Interviewer: A helical tyrosine, just ahead of a loop carrying two aspartates, marks this site on a multi-sensor hybrid histidine kinase from Halomonas. The binder is a nanobody, numbered sequentially along its chain.

The target sequence is: MTLPLESLREFDIDAGLVYADGDQELYLEVLAMFHEQLTTEFAGLPQRLRTDITTDLARQAHTLKGSASSVGATHIAAAAQVIDQQIKEGKTSLEVELLDRLHASIQSALHELNSVL

The starting design is: QVQLQESGGGLVQAGGSLRLSCAASGNPISNLPTGWYRQAPGKEREFVASINIFDRIKYADSVKGRFTISRDNAKNTVYLQMNSLKPEDTAVYYCAVIEALLAALAGDYDYWGQGTQVTVSS

Structure prediction before any mutation:
């Protein structure tokens, strides 16, 4: 199934297609996997990051940054990048506004993906 | 963190074969886009082959038809089968992985092995 790629606001499709070497079928597979990740592996991650930041939570934030970047999910990637950097700098708590932005970006992306996948 | 260990390098006559292994720990290789790169003395590191988590495979033009990348998820290992080796294939070979759904452009990978030497004599 071909996505109406120009209709997605939460995804920079051109950036994502560069990662997929211009292969639209691969890009759709990657989007479906990212959707699955957002509903499973990353479910509730912004809320869980409000607690003690374990090694596993740090890895999840880093992976979210990488996965979001590879599909062109620019708002998620931007928030996750800040989170990843702050954790690497040794911060033990993260700003609520940052975590709220990540949460909102994830919910908005899920809304779009549910409508086209 | 992911750790990578290459093995299988060595000295081989032109026309011969070698199989390189890249054993991963810390994260399943099934979740990690993986690439092989090589660097000859005095040259820049160059792309050789890659396999992503969707089993899509790419090769550098210089190795197509001679090299084969594969993955064994049960052994958490990626392989590079190198056939019909030429002196120009002489290099240190590195495997690399990234924690993402797809690899970044220009080979910007998170983790790299220490490399294994391949030397092809004429």
């Amino acid at each position: 199934m071909t996505l109406p790629l120009e209709s997605l606001r939460e995804f920079d499709i051109d950036a994502g297609l560069v990662y997929a070497d211009g292969d639209q079928e691969l890009y759709l597979e990657v989007l479906a996997m990212f959707h699955e990740q957002l509903t499973t592996e990353f479910a509730g991650l912004p809320q869980r990051l409000r607690t003690d930041i374990t090694t596993d939570l740090a890895r999840q934030a880093h992976t979210l940054k990488g996965s979001a970047s590879s599909v062109g999910a620019t708002h998620i990637a931007a928030a996750a990048q800040v989170i990843d950097q702050q954790i690497k700098e040794g911060k033990t708590s993260l700003e609520v506004e940052l975590l709220d932005r990540l949460h909102a970006s994830i919910q908005s992306a899920l809304h779009e993906l549910n409508s086209v996948l | 963190q992911v750790q990578l260990q290459e093995s299988g390098g060595g000295l081989v006559q032109a026309g011969g074969s070698l199989r390189l292994s890249c054993a991963a720990s810390g994260n399943p290789i099934s979740n990690l886009p993986t690439g092989w790169y090589r660097q000859a003395p005095g040259k820049e590191r160059e792309f050789v082959a890659s396999i992503n988590i969707f089993d899509r495979i790419k090769y550098a033009d210089s190795v197509k038809g001679r090299f084969t990348i594969s993955r064994d998820n049960a052994k958490n290992t990626v392989y590079l089968q190198m056939n019909s080796l030429k002196p120009e294939d002489t290099a240190v070979y590195y495997c690399a992985v990234i924690e993402a759904l797809l690899a970044a452009l220009a080979g910007d990978y998170d983790y790299w092995g220490q490399g294994t030497q391949v030397t092809v004599s004429s």

Designer: Every structure and binding change here is a computer prediction, with nothing measured at the bench.

Interviewer: The first mutant is p.Arg56Gly/p.Ala100Trp/p.Ala104Val/p.Asp110Glu. In the binder's CDR2, Arg56 forms salt bridges with target Asp23 and Glu29 and touches Leu26. In CDR3, Ala100 rests on target Gly66, while Ala104 and Asp110 graze Tyr19 and His62, respectively. Does it qualify as an improvement?

Designer: It doesn't; predicted binding drops sharply, and no reliable pose emerges. Lost salt bridges or an oversized tryptophan could be responsible, but the substitutions can't be judged separately.

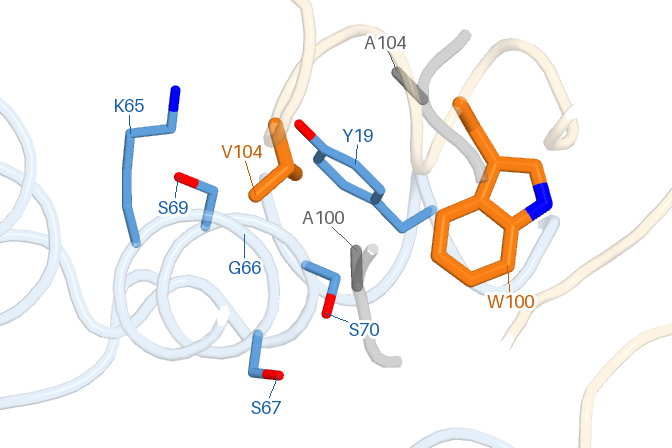
Substitutions p.Ala100Trp/p.Ala104Val, laid onto the earlier pose near target Tyr19 and Gly66, with old side chains gray, new ones orange and target residues blue. Each close-up shows one of several predicted models, with close polar atoms joined by dashes; the text counts only contacts that most of the models share.

Interviewer: Take p.Pro33Asn/p.Ile98Ser/p.Leu101Ile/p.Ala104Ile. Binder Pro33, in CDR1, and Ile98 make no lasting contact, and Ala104 grazes target Tyr19. Leu101 lies against target Val30, Met33, Phe34, Gln37 and Ser67. Tighter or looser?

Designer: Tighter, by prediction, so it becomes the best design so far. Ile101 keeps those contacts and adds a backbone hydrogen bond to Ser67, Ile104 covers target Val18 and Tyr19, and Asn33 and Ser98 stay clear. Binder Ile53 now meets target Met33 and Asp108 hydrogen-bonds to Tyr19, though Arg56 loses Glu29. Fuller hydrophobic packing may help, but the credit is shared.

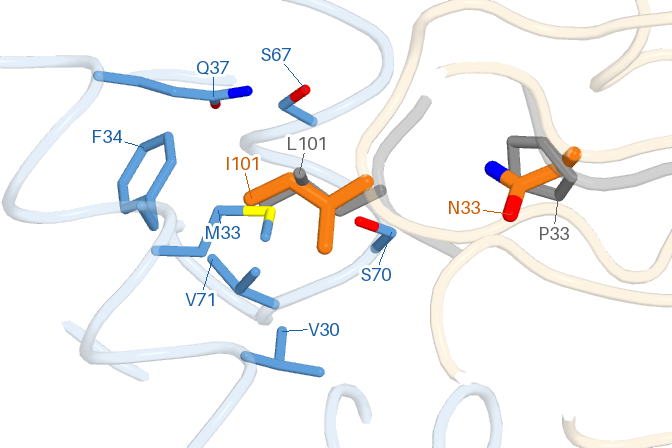
Substitutions p.Leu101Ile/p.Pro33Asn, with target Val30, Met33, Phe34 and Ser67.

Interviewer: Now p.Phe54Leu/p.Arg56Glu/p.Glu99Ser/p.Ile104Met. Binder Phe54, in CDR2, covers target Leu26, Val30 and Met33. Arg56 pairs with target Asp23, Glu99 with Arg59, and Ile104 touches Val18 and Tyr19. A weaker or stronger partner?

Designer: Far weaker, the prediction suggests, with no dependable pose. Placing a glutamate near the target's acidic residues is one plausible cause among several.

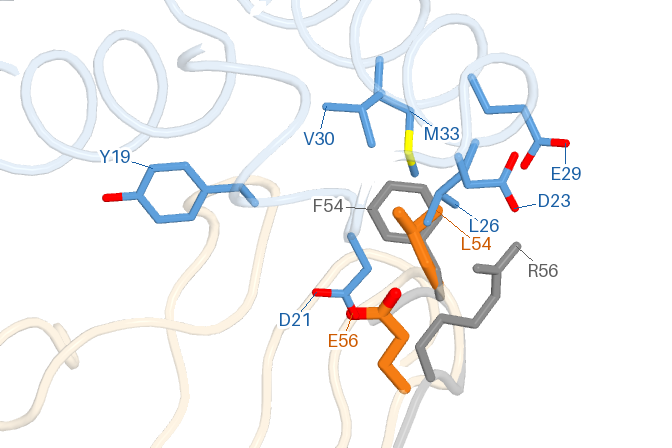
Substitutions p.Phe54Leu/p.Arg56Glu, with target Asp23, Leu26, Glu29 and Met33.

Interviewer: Binder Leu102, in CDR3, sits against target Tyr19, Ala20 and Val30. Does binding survive p.Leu102Phe intact?

Designer: No, it is predicted to weaken greatly. The ring additionally reaches target Leu26 and Ser70, and binder Ile101 gains Val71. But Ile101 loses Met33, Ile104 loses Val18, and Asp108 loses its hydrogen bond to Tyr19. A rigid ring probably displaces its neighbors.

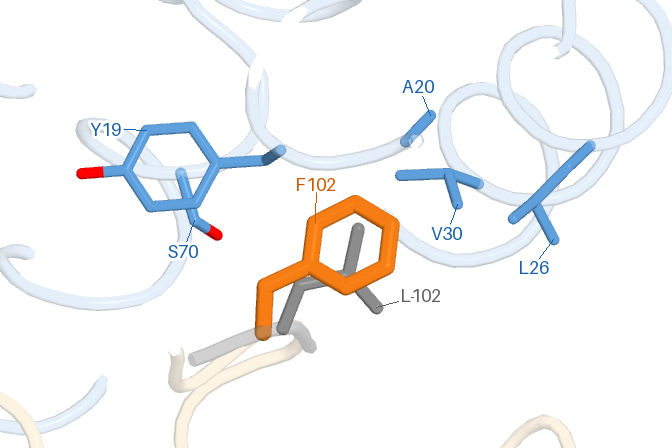
Substitution p.Leu102Phe, with target Tyr19, Ala20, Leu26, Val30 and Ser70.

Interviewer: Estimate the effect of p.Phe54Leu/p.Ala100Leu/p.Ile101Tyr/p.Asp108Ser. The original residues contact, in order, the target's Leu26, Val30 and Met33 patch, Gly66, the pocket around Phe34, and Tyr19.

Designer: It likely impairs binding severely, and no convincing complex is modelled. Two larger side chains may crowd the interface, although this mutant can't assign blame.

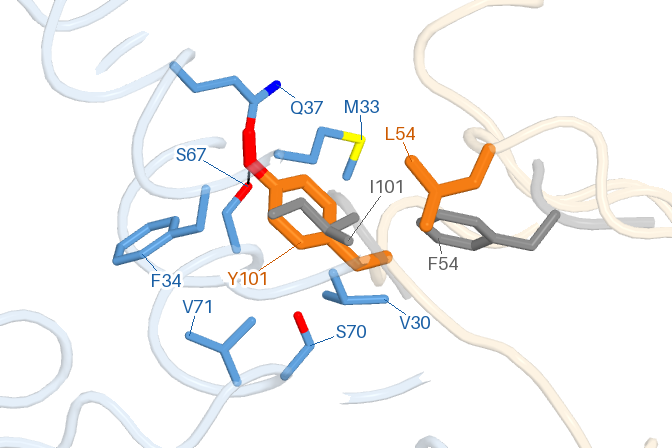
Substitutions p.Ile101Tyr/p.Phe54Leu, with target Val30, Met33, Phe34 and Gln37.

Interviewer: Binder Ile101 fills the space among target Val30, Met33, Phe34, Gln37 and Ser67. Would p.Ile101Val earn a place in a budget reserved for improvements?

Designer: It wouldn't; computed binding falls steeply. Valine retains the backbone hydrogen bond but misses Phe34 and Gln37, and binder Asp108 stops packing against Tyr19. Being one carbon shorter apparently leaves the pocket underfilled.

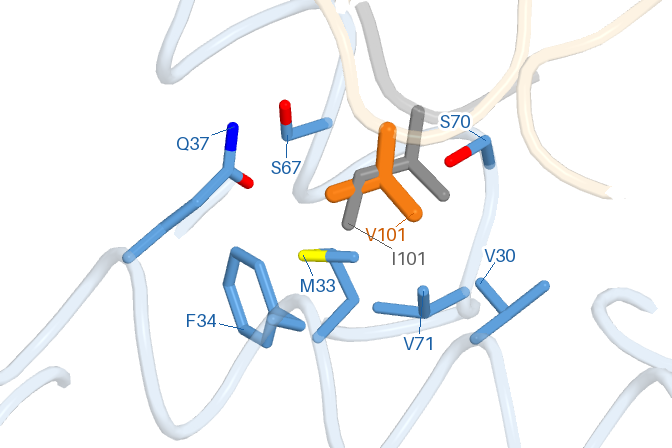
Substitution p.Ile101Val, with target Val30, Met33, Phe34, Gln37 and Ser67.

Interviewer: Binder Phe54 lies across target Leu26, Val30 and Met33. Is p.Phe54Tyr tighter or looser than the best design so far?

Designer: Much looser, as modelled, and without a trustworthy pose to inspect. The added hydroxyl may lack room, or a hydrogen-bonding partner, on this greasy patch.

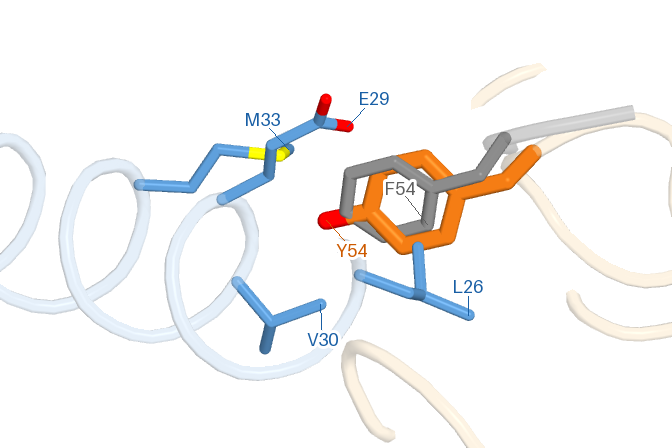
Substitution p.Phe54Tyr, with target Leu26, Glu29, Val30 and Met33.

Interviewer: Binder Ala100 rests on target Gly66. Does p.Ala100Leu alone make a weaker or stronger partner?

Designer: A far weaker one, it appears from the prediction, which finds no settled pose. Glycine lets the binder approach the helix closely, probably leaving no space for leucine.

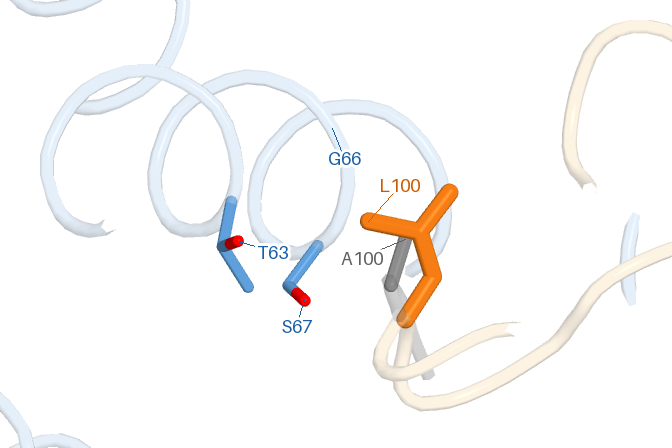
Substitution p.Ala100Leu, with target Thr63, Gly66 and Ser67.

Interviewer: Binder Lys58, in CDR2, lies against target Asp21 and forms a salt bridge with it. Does binding come through p.Lys58Asn intact?

Designer: No, predicted binding weakens. Asparagine only brushes Asp21, so it may be too short to maintain useful contact.

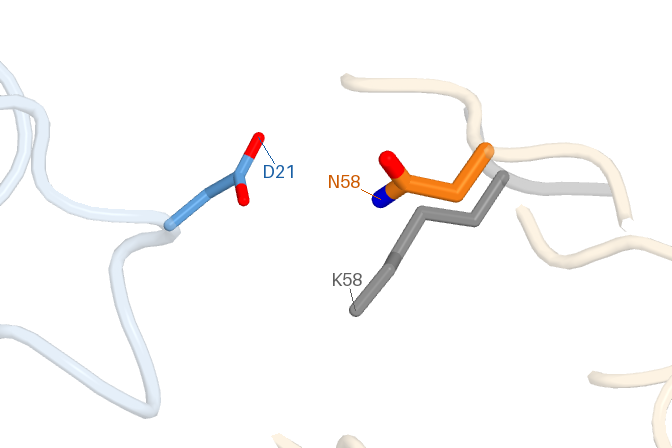
Substitution p.Lys58Asn, with target Asp21.

Interviewer: Does p.Lys58Tyr, replacing that same partner of Asp21, improve, impair or maintain binding?

Designer: It likely maintains it, by prediction, and lysine stays. Tyrosine leans on Asp21 without a salt bridge, suggesting that reach matters more than charge here.

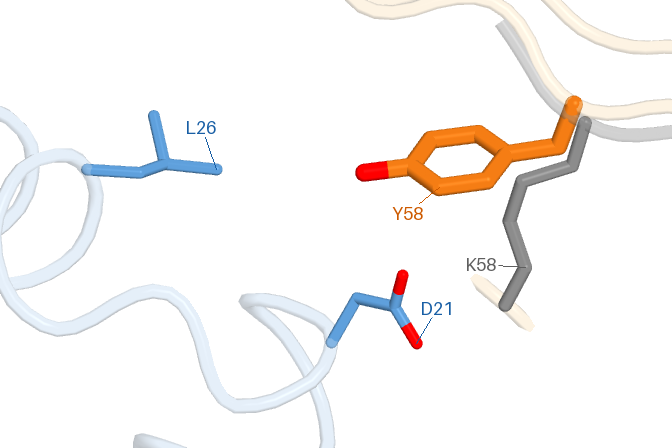
Substitution p.Lys58Tyr, with target Asp21 and Leu26.

Interviewer: Binder Leu105, in CDR3, has no persistent contact with the target. Does p.Leu105Arg qualify as an improvement?

Designer: It qualifies; predicted binding goes up, making this the best design so far. Arginine hydrogen-bonds to target Tyr19, although the benefit could simply come from replacing an unused hydrophobic side chain with a polar one.

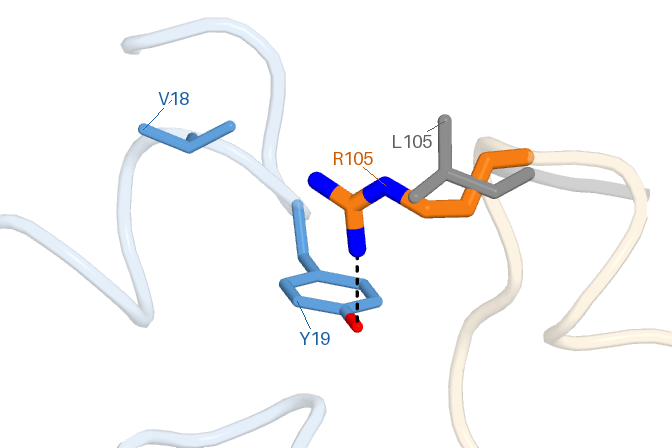
Substitution p.Leu105Arg, with target Val18 and Tyr19.

Interviewer: Binder Leu102 touches target Tyr19, Ala20 and Val30, and its backbone hydrogen-bonds to Ser70. Is p.Leu102Met tighter or looser?

Designer: Tighter in the prediction, and it carries forward. Methionine keeps Tyr19, Val30 and the Ser70 bond but leaves Ala20. Binder Phe54 gains target Glu29, while Ile101 loses Gln37. The contacts don't explain the gain, though a flexible chain may fit better than branched leucine or rigid phenylalanine.

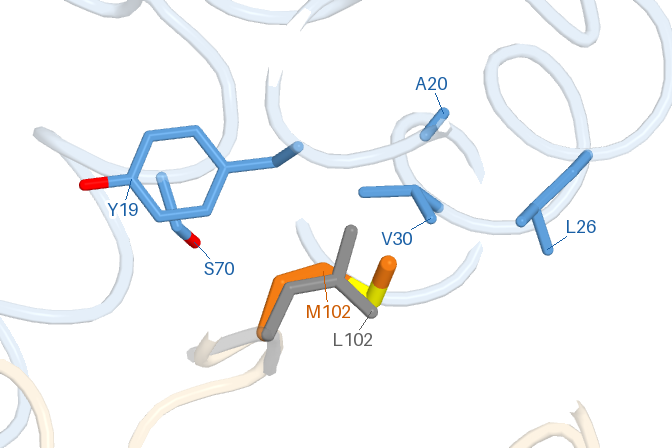
Substitution p.Leu102Met, with target Tyr19, Ala20, Val30 and Ser70.

Interviewer: Binder Phe54 now spans target Leu26, Glu29, Val30 and Met33. Is p.Phe54Leu by itself a weaker or stronger partner?

Designer: Weaker, according to the prediction. Leucine retains only Met33, so the broad ring seems necessary to cover this face of the helix.

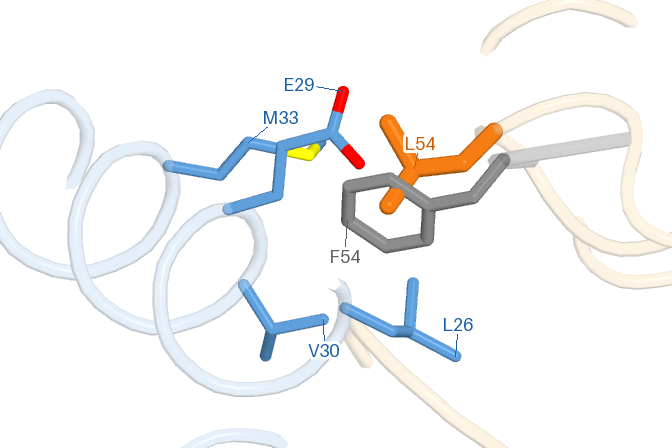
Substitution p.Phe54Leu, with target Leu26, Glu29, Val30 and Met33.

Interviewer: Binder Arg105 hydrogen-bonds to target Tyr19. Does binding survive p.Arg105Asn?

Designer: Yes, it is predicted to remain about the same, and arginine stays. Asparagine makes no lasting contact, so that bond looks dispensable. Removing leucine may be what counts.

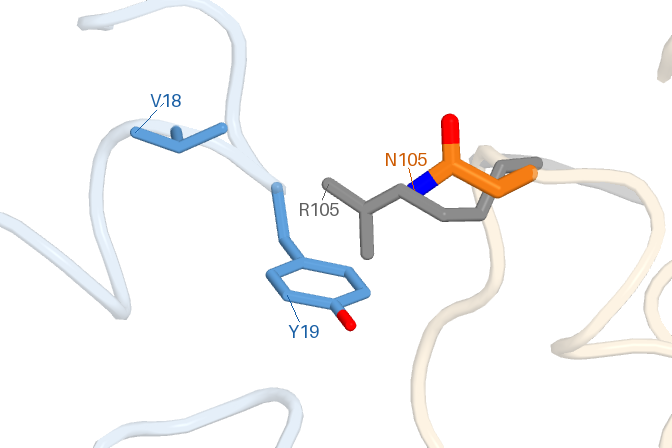
Substitution p.Arg105Asn, with target Val18 and Tyr19.

Interviewer: Binder Lys58 still pairs with target Asp21. What is your estimate for p.Lys58Arg?

Designer: It likely maintains binding, so it isn't adopted. The modelled arginine makes the same salt bridge, as suits another long, positive side chain.

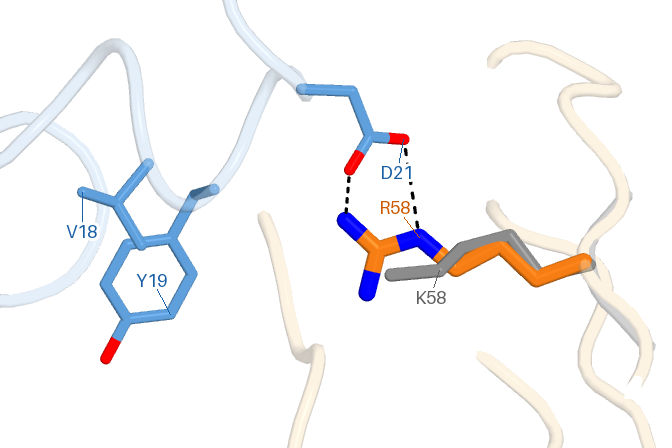
Substitution p.Lys58Arg, with target Tyr19 and Asp21.

Interviewer: With Met102 and Arg105 in place, p.Lys58Tyr again replaces the lysine paired with target Asp21. Is it worth budgeting for?

Designer: It isn't; computed binding is essentially flat, so lysine remains. Tyrosine lies against Asp21, and binder Arg56 regains its salt bridge with target Glu29, perhaps offsetting the lost one.

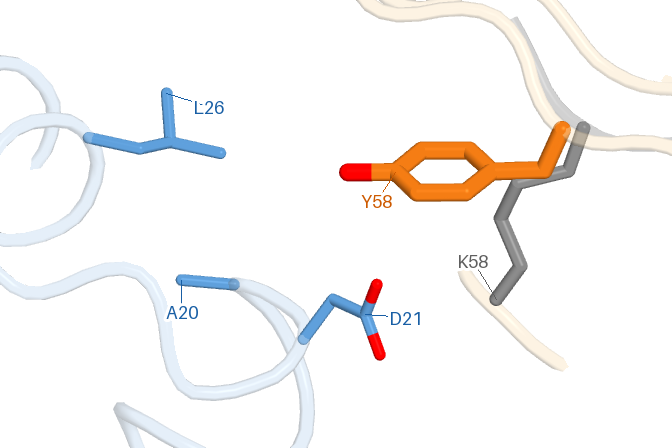
Substitution p.Lys58Tyr, with target Ala20, Asp21 and Leu26.

Interviewer: Which design is best overall?

Designer: The one carrying p.Pro33Asn/p.Ile98Ser/p.Leu101Ile/p.Leu102Met/p.Ala104Ile/p.Leu105Arg. It is predicted to bind far better than the start, with a confidently modelled interface.

Its sequence is: QVQLQESGGGLVQAGGSLRLSCAASGNPISNLNTGWYRQAPGKEREFVASINIFDRIKYADSVKGRFTISRDNAKNTVYLQMNSLKPEDTAVYYCAVSEAIMAIRAGDYDYWGQGTQVTVSS

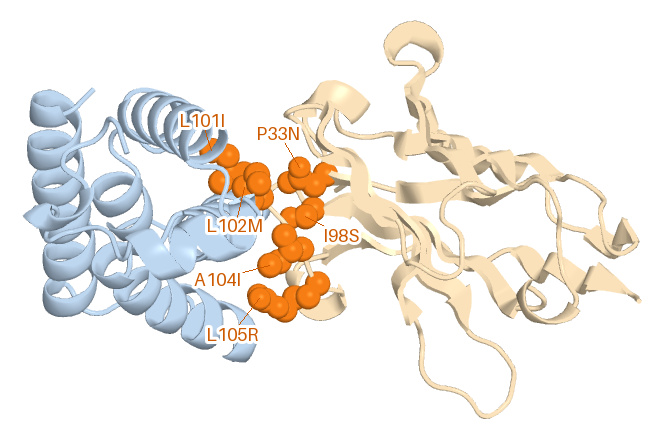
The whole final complex, with the target pale blue, the binder pale orange and side chains that differ from the start as orange spheres.

Interviewer: What does this target want from a binder?

Designer: The predictions favor a closely fitted hydrophobic center. In the binder, that means phenylalanine at 54 across target Leu26, Val30 and Met33, small alanine at 100 over Gly66, isoleucine at 101 reaching Phe34, and flexible methionine at 102 between Tyr19 and Val30.

Around the edge, they favor a long side chain at 58 against target Asp21 and a polar one at 105. Binder Ile104 on Val18 and Tyr19, Arg56 paired with Asp23, and Glu99 paired with Arg59 also contact the target, though none is changed alone.

The substitutions they warn against are tyrosine or leucine at 54, asparagine at 58, bulk at 100, a shorter side chain at 101 and a rigid ring at 102.